Target, a MarR family winged helix-turn-helix transcriptional regulator from Alphaproteobacteria: MHSDDRTNNLLGALVVALGDAMRASVEKASGHGVTASAALATAFFYPGKSVDALRRILGLSAAGATRLIDRLQADGLVERRTSLDDGRSRAVLLTEAGSKCADEVLEARRAVYSRALAVLSTDERNQLARMLDTMLTALTPDRATCDRTCRLCDIAACPQDICPVELAALRVEGAE

Starting design, a 65-residue minibinder: MRRGEKLTEEEVESILYFLPKLINFFFKEFKDGKDPDDAEKEDERFQKYLDFYLDQIEKYEKENQ

Predicted starting complex, target first:
Amino acid sequence: MHSDDRTNNLLGALVVALGDAMRASVEKASGHGVTASAALATAFFYPGKSVDALRRILGLSAAGATRLIDRLQADGLVERRTSLDDGRSRAVLLTEAGSKCADEVLEARRAVYSRALAVLSTDERNQLARMLDTMLTALTPDRATCDRTCRLCDIAACPQDICPVELAALRVEGAE
Amino acid sequence: MRRGEKLTEEEVESILYFLPKLINFFFKEFKDGKDPDDAEKEDERFQKYLDFYLDQIEKYEKENQ
Repeated sequence: MHSDDRTNNLLGALVVALGDAMRASVEKASGHGVTASAALATAFFYPGKSVDALRRILGLSAAGATRLIDRLQADGLVERRTSLDDGRSRAVLLTEAGSKCADEVLEARRAVYSRALAVLSTDERNQLARMLDTMLTALTPDRATCDRTCRLCDIAACPQDICPVELAALRVEGAE
Repeated sequence: MRRGEKLTEEEVESILYFLPKLINFFFKEFKDGKDPDDAEKEDERFQKYLDFYLDQIEKYEKENQ
């Protein structure tokens, strides 16, 4: 009982510490807020998503997503490609400057977490990875949660065929 | 991040449009005379990203055979 209360409190403290450090590092590296940085990271791994698709991943209103993408375009970080076939959807793509910014966001984020993990042994990191898989699986009740949880993830570091949040989303979708 | 949906042809075309831009970005970074340690880490990141995009294209081709 007392150890469970302490563990709960420490988890909360860790979430605050890492969240604040990640946000500060990402914003310093990119010069943009966390949501804009997530948009750049998402477009980096998923070139060609529409503004509406990005809206759902980012957890924004339609108007909020449009304003965000417009701002990034005005800053020279993204561009839009219009399909000549139907003209309804516009693919959002990073420019070279946007790709640089996205890479810097990902590296700034990785550095925060790498510093925290560096105090653990290899065995402890492996144990932590298994615990994270378990907790993330339990925290992912649907596709929407999966997408939003990973909005700042380095997707190349966590292959989707073994990613706990993707697998959890697939299991729910397969059950219905 | 994958939502259980297969890649669309437009998404694959977007990857193929984007890849040369990514390659050019990393090529410019190598030519800027970076410290050897920084250059090695940057090359590892580039290989990781390239592998990710090639895997996505391979999955699309397999699913559309």

The site centres on the target's Phe44, Phe45, Tyr46 and Pro47, bordered by strand residues Glu79, Arg81 and Leu93, a charged helix running through Glu96, Lys100, Asp103 and Glu107, and a patch around Ile155. The binder meets it with an N-terminal loop and two helices. Every structure and binding outcome here is computed by a prediction model, not measured. Each candidate carries swaps in the binder and is compared with the working design, the best so far.

Does Arg3Tyr/Tyr17Glu/Tyr49Arg favour binding or disfavour it? It is predicted to disfavour it heavily. No reliable complex emerges. Arg3 had a backbone hydrogen bond to target Arg143, Tyr17 hydrogen-bonded to target Glu79, and Tyr49 lay against target Phe44 and Phe45. An acid beside Glu79 or a charge against those rings could each be costly.

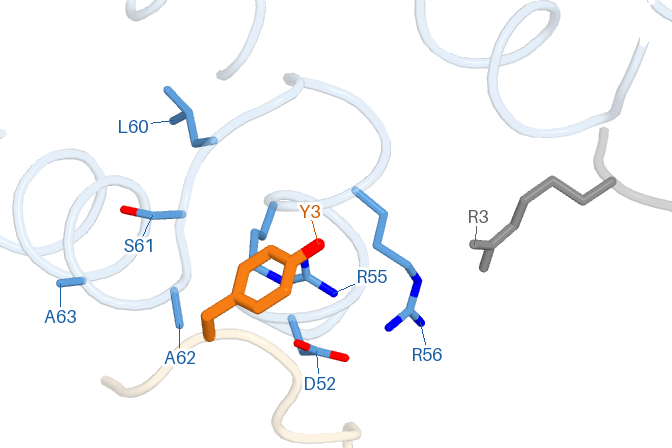
Arg3Tyr laid onto the earlier pose near target Arg55, Arg56 and Leu60, with the old side chain gray, the new one orange and target residues blue. Only one of the repeated predictions is pictured each time, with dashes for its possible hydrogen bonds; only those that persist from model to model count as bonds in the text.

Is it correct to say that Met1Pro/Arg2Gly/Tyr17Lys outperforms the working design? No, predicted performance is about on par, and it is not kept. Met1 touched target Tyr46 and Ile57; Pro1 hydrogen-bonds to Tyr46 through its backbone and nestles against Cys146, Cys150 and Ile155. Gly2 adds backbone bonds to target Lys49 and Asp147. Lys17, however, gives up the tyrosine's contacts and brings positive charge near target Arg81, so gains and losses may cancel.

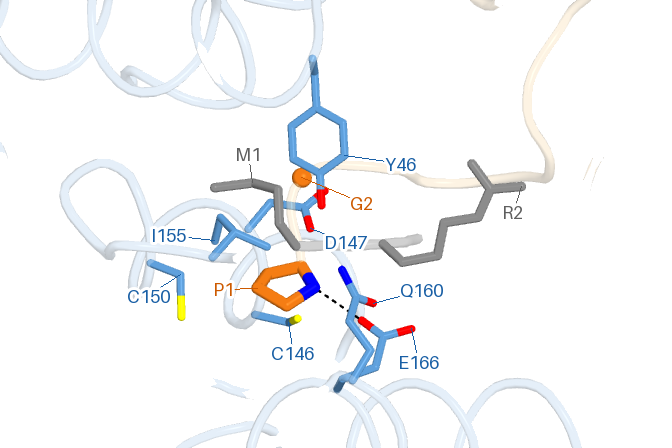
Met1Pro and Arg2Gly with target Tyr46, Cys146, Asp147, Cys150 and Ile155.

Would Met1Tyr/Tyr49Leu be a stronger or a weaker candidate? Far weaker, the model suggests. Its position on the target becomes uncertain. Tyrosine puts a bulky ring at the loop's tip, while leucine in the second helix lacks both the ring that met target Phe44 and Phe45 and the hydroxyl that bonded to Asp103. Either swap could be responsible.

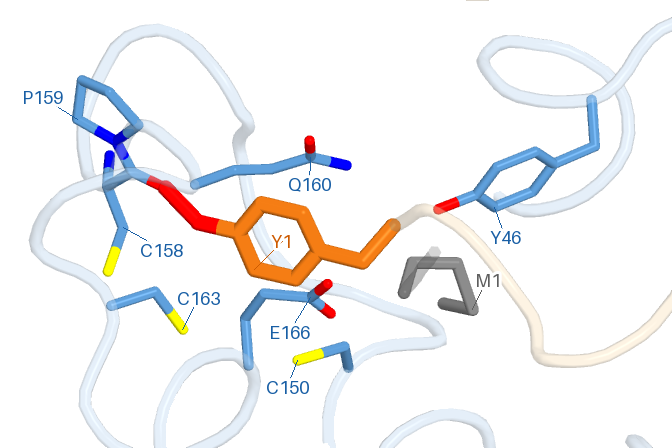
Met1Tyr with target Tyr46, Cys150, Gln160 and Cys163.

Is Arg2Tyr/Tyr49Phe expected to bind more tightly than the working design? No, much less tightly. The model cannot settle on a binding mode. Arg2 only grazed the target, and Phe49 keeps the ring while dropping the hydroxyl that reached target Asp103. That polar group may matter, but the new ring at position 2 could also be the cause.

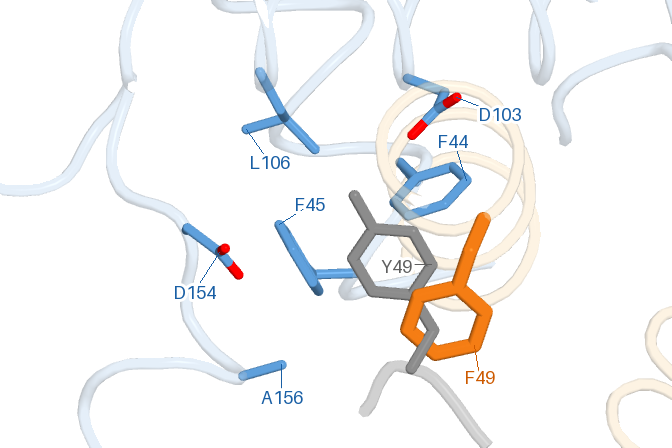
Tyr49Phe laid onto the earlier pose beside target Phe44, Phe45 and Asp103.

Does Ser14Asn/Tyr53His bring a gain in affinity? Yes, predicted affinity improves, and this becomes the working design. In the first helix, position 14 shifts its contact from target Pro47 to Gly48. His53 does the tyrosine's job with a smaller ring, hydrogen-bonding to the backbone of target Phe44 and resting on Phe45 and Pro47. The binder may seat more closely, since its Asn24 and Phe25 gain contacts with target Glu96 and Ser99. Binder Tyr49 loses its bond to target Asp103, so that bond appears dispensable.

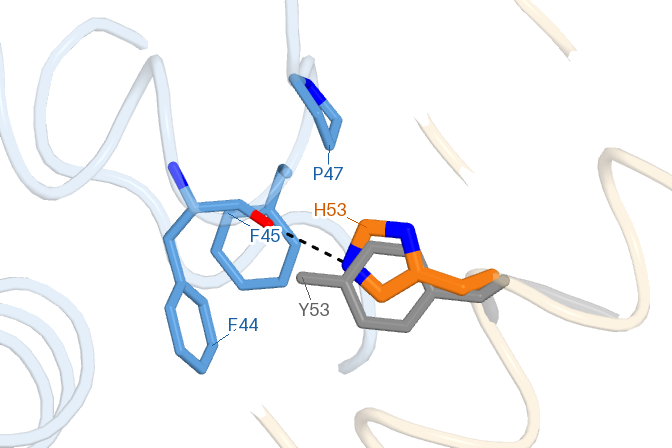
Tyr53His with target Phe44, Phe45 and Pro47.

Does Arg45Lys/Phe52Met help binding or hinder it? It hinders it severely, by prediction. No dependable pose remains. In the second helix, Arg45 formed salt bridges with target Asp103 and Glu107, and Phe52 covered target Phe45, Ile155 and Ala156. Lysine keeps the charge but may span two acids less well, and flexible methionine may replace a flat ring poorly.

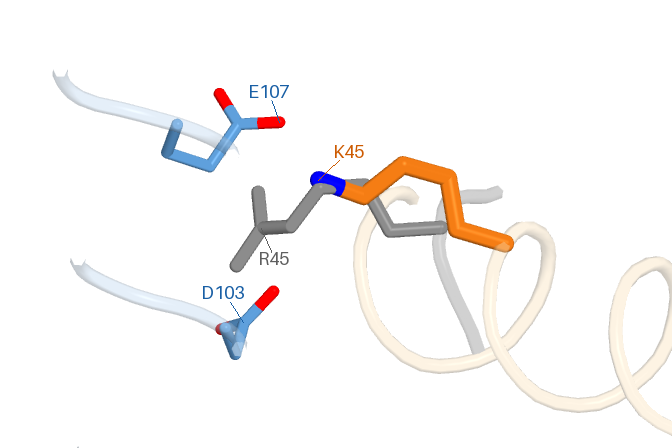
Arg45Lys laid onto the earlier pose beside target Asp103 and Glu107.

Is it fair to say that Asn14Phe/Tyr17His outperforms the working design? No, it underperforms badly in the model. The binder has no clear placement. Asn14 sat against target Gly48, where phenylalanine may be too large. Histidine may also fall short of the reach that lets Tyr17 bond to target Glu79 while lying on Arg81 and Leu93.

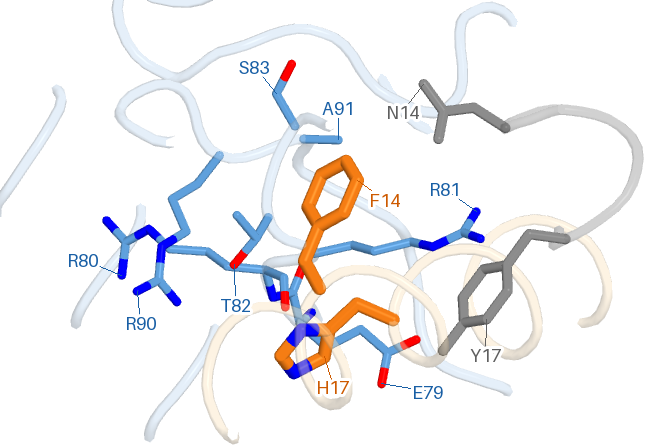
Asn14Phe and Tyr17His laid onto the earlier pose near target Glu79, Arg81 and Ala91.

Would Glu5Ala/Phe26Gln/Phe52Ile make a stronger or a weaker binder? Much weaker, as computed. The complex is no longer well defined. Glu5 had no lasting contact and Phe26 only brushed target Asp103, so suspicion falls on Phe52, whose ring covered target Phe45, Ile155 and Ala156. Branched isoleucine may fit there poorly, though losing Phe26 could also unsettle the binder's own fold.

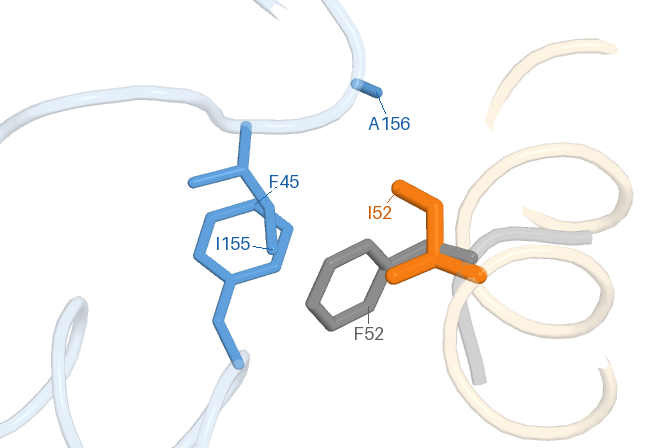
Phe52Ile with target Phe45, Ile155 and Ala156.

Is Phe25Asn/Glu29Ala predicted to hold the target more tightly? No, far less tightly. No convincing arrangement is found. Both positions face the target's charged helix, where Phe25 lay across Ser99, Lys100 and Asp103, and Glu29 paired with Lys100. Giving up a broad contact and a salt bridge together may leave this edge poorly anchored.

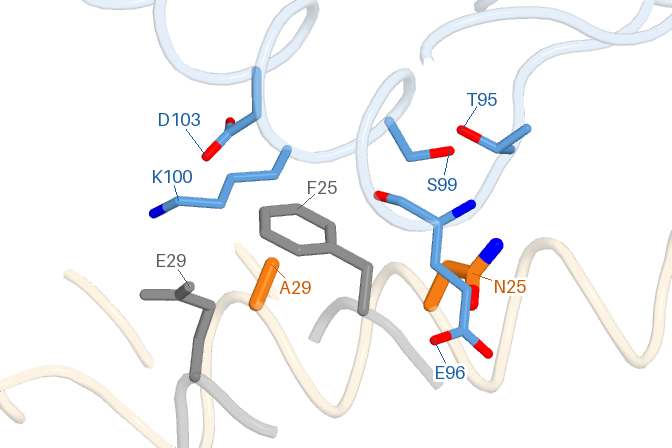
Phe25Asn and Glu29Ala laid onto the earlier pose beside target Glu96, Ser99, Lys100 and Asp103.

Is Lys21Ile/Gln56Arg a gain-of-affinity pair? Yes, modelled affinity rises, and both swaps are carried forward. Position 21 trades a salt bridge with target Glu79 for packing against Thr95 and Glu96. Gln56 hardly reached the target, whereas Arg56 hydrogen-bonds to the backbone of target Phe45 and lies on Tyr46, as suits a long side chain with a flat, bond-donating tip. Binder Arg2 also pairs with target Glu173. The credit cannot be divided between the swaps.

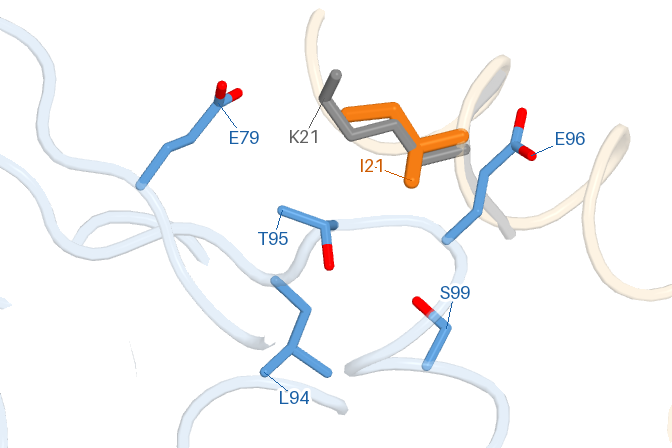
Lys21Ile with target Glu79, Thr95 and Glu96.

Does Met1Glu/Tyr49Val favour binding or work against it? It works against it, according to the prediction. Met1 had backbone bonds to target Arg143 and Asp147, while Glu1 merely skims target Lys49. Binder Tyr49 touched target Phe44, Phe45 and Leu106; the short valine reaches only Phe44. Contacts nearby rearrange, but apparently do not make up the loss.

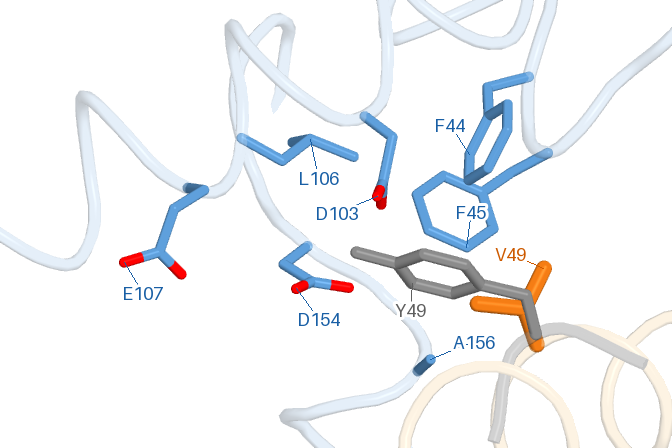
Tyr49Val with target Phe44, Phe45 and Leu106.

Can Phe18Leu/Arg56Met be said to outperform the working design? No, its computed performance is far poorer. The model finds no trustworthy pose. Phe18, in the first helix, sat among target Phe44, Pro47 and Leu94, a hydrophobic space that leucine may underfill. Methionine cannot supply Arg56's hydrogen bond to the backbone of target Phe45.

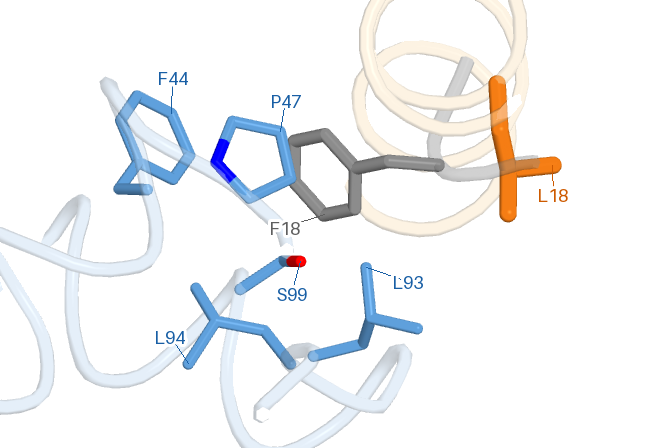
Phe18Leu laid onto the earlier pose beside target Phe44, Pro47 and Leu94.

Would Glu10His/Phe18Trp be stronger or weaker? Weaker, the prediction says. Glu10 bonded to target Ser83 and the Leu84 backbone despite the like charge of Asp85; His10 gives up those bonds for one to Asp85. Trp18 keeps the phenylalanine's contacts and adds target Leu93 and a bond to the Leu94 backbone, while binder Asn24 loses its bond to target Glu96. These contacts do not clearly explain the decline.

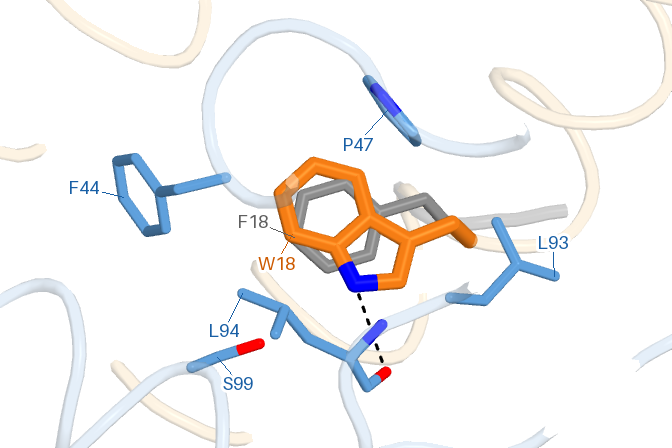
Phe18Trp with target Phe44, Pro47, Leu93 and Leu94.

Is Arg3Met/Phe25Pro/Arg45Tyr expected to bind more tightly? No, far more loosely. Its placement is unresolved. Arg3 had been lying against target Tyr46, Ile155, Cys163 and Glu166. Proline at 25 removes the ring from target Lys100 and probably distorts the first helix, and neutral tyrosine cannot replace Arg45's salt bridges to target Asp103 and Glu107.

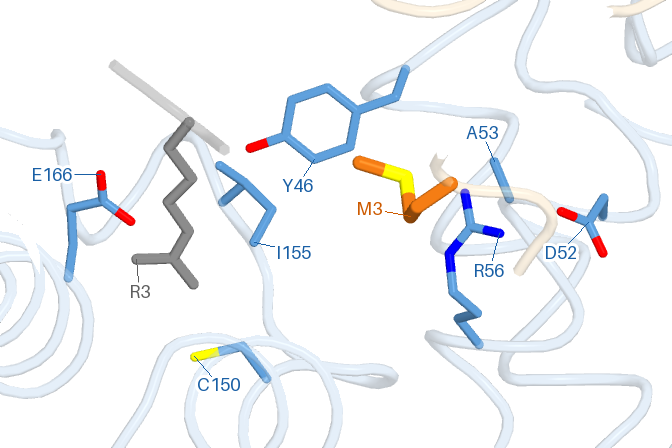
Arg3Met laid onto the earlier pose near target Tyr46, Ile155 and Glu166.

Does Met1Pro/Arg3Leu/Phe25Asn raise affinity? Yes, in the model it does, and this is the new working design. Pro1 leaves target Arg143 and Asp147 to tuck against Cys146, Cys150 and Ile155, with a backbone bond to Tyr46. Leu3 keeps the arginine's contact with target Tyr46, adds Ile57 and Asp147, and bonds through its backbone to target Lys49. Binder Arg2 now pairs with target Glu166. Asn25 exchanges ring packing for hydrogen bonds to target Ser99 and the Glu96 backbone, still touching Lys100. Its earlier poor showing may therefore reflect the accompanying Glu29Ala, or the loop may now compensate.

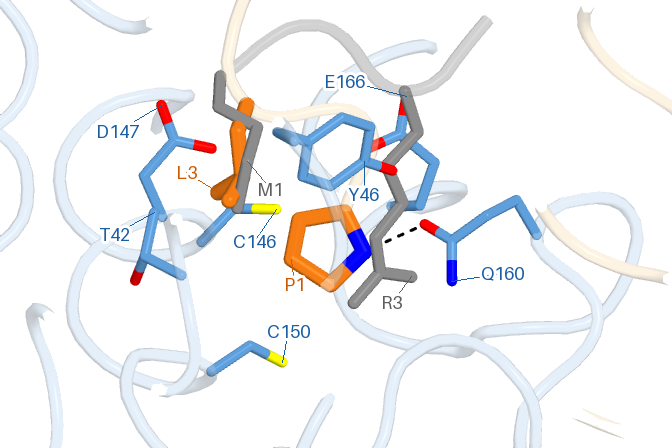
Arg3Leu and Met1Pro, with the old binder laid onto the new pose, beside target Tyr46, Cys146, Asp147 and Cys150.

Does Arg2Gly/Phe27Lys favour binding or disfavour it? Neither, it seems from the prediction, and the working design stays. Gly2 loses the salt bridge to target Glu166 but keeps the backbone hydrogen bond, suggesting that the main chain matters more here than the charge. Position 27 has no consistent target contact before or after.

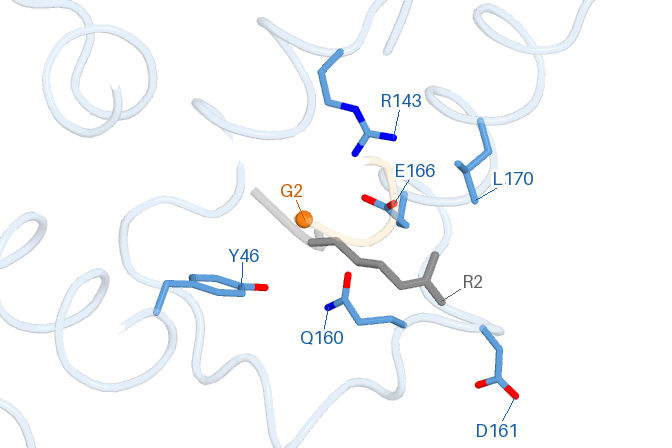
Arg2Gly with target Tyr46, Arg143 and Glu166.

Is it accurate to say that Gly4Ala/Phe26Leu outperforms the working design? No, it is predicted to underperform. Gly4 lightly touched target Lys49 and Phe26 rested on target Asp103; neither replacement holds a contact. Binder Glu10 also loses its bonds to the backbone of target Leu84 and Asp85. Alanine may restrict the loop's shape, or leucine may leave a gap.

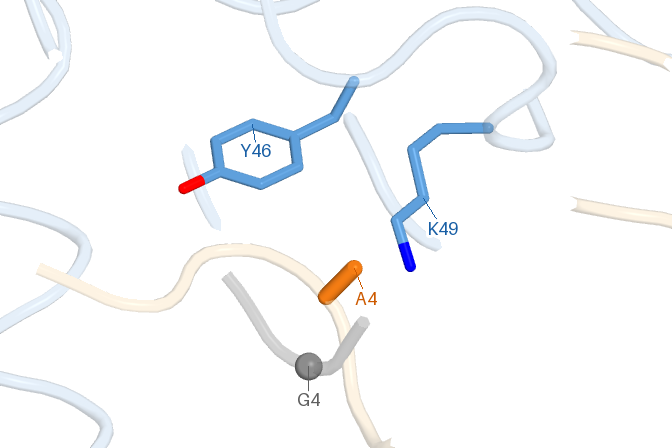
Gly4Ala with target Tyr46 and Lys49.

Would Asn14Lys/Phe26Ile be a stronger or a weaker candidate? Much weaker, by the model's estimate. Lys14 still touches target Gly48 and Leu93 but exchanges Pro47 for Ala91. Ile26, like leucine before it, loses target Asp103, and binder Arg2 loses its salt bridge to target Glu166. A long, charged side chain may suit position 14 poorly, though these modest shifts do not fully explain so large a drop.

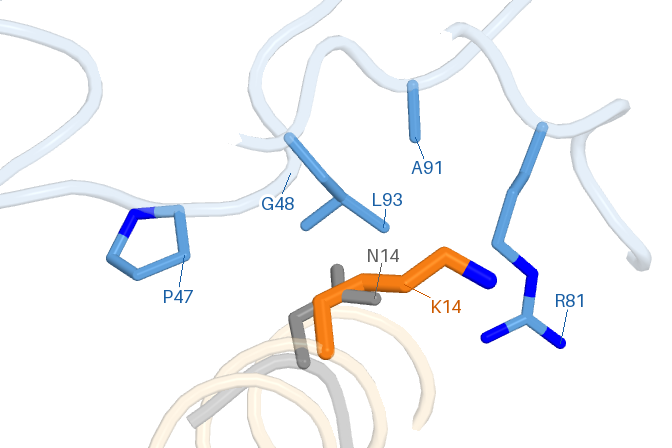
Asn14Lys with target Pro47, Gly48, Ala91 and Leu93.

The best design overall carries Met1Pro/Arg3Leu/Ser14Asn/Lys21Ile/Phe25Asn/Tyr53His/Gln56Arg. It is predicted to bind far better than the start, with a confidently modelled interface.

Final design: PRLGEKLTEEEVENILYFLPILINNFFKEFKDGKDPDDAEKEDERFQKYLDFHLDRIEKYEKENQ

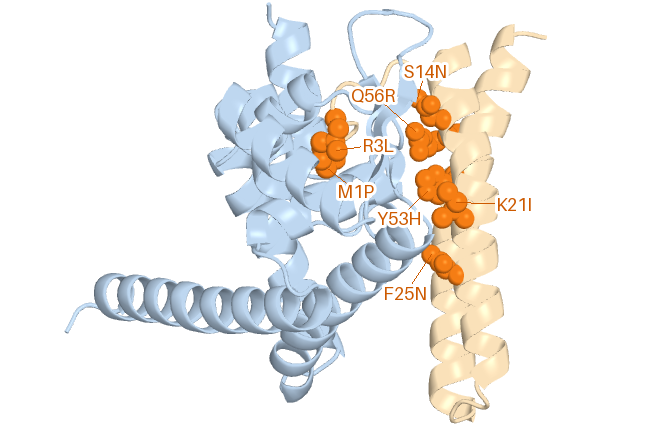
The whole final complex, with the target pale blue, the binder pale orange and side chains that differ from the start as orange spheres.

What does this target want from a binder? Swaps always came in groups, so lessons about single positions are inferences. The predictions favour an aromatic core around target Phe44, Phe45 and Pro47, supplied by binder Phe18, Tyr49, Phe52 and His53 and supported by Leu22. His53 and Arg56 add hydrogen bonds to the target backbone there. In the binder's loop, they favour nonpolar Pro1 and Leu3 on target Tyr46 and its neighbours, with glycine retained at 4 and some freedom at 2.

Around the rim, the predictions favour complementary charges: binder Arg45 for target Asp103 and Glu107, Lys48 for Asp154, Lys28 for Glu96 and Glu29 for Lys100. They also favour compact, polar asparagines at binder positions 14 and 25, nonpolar Ile21, and Tyr17 against the target's strands. The changes to avoid are those seen only in candidates with poorer predicted binding: replacing Phe18, Phe26, Arg45, Tyr49 or Phe52, even conservatively, putting a large side chain at 14, or placing proline within the first helix.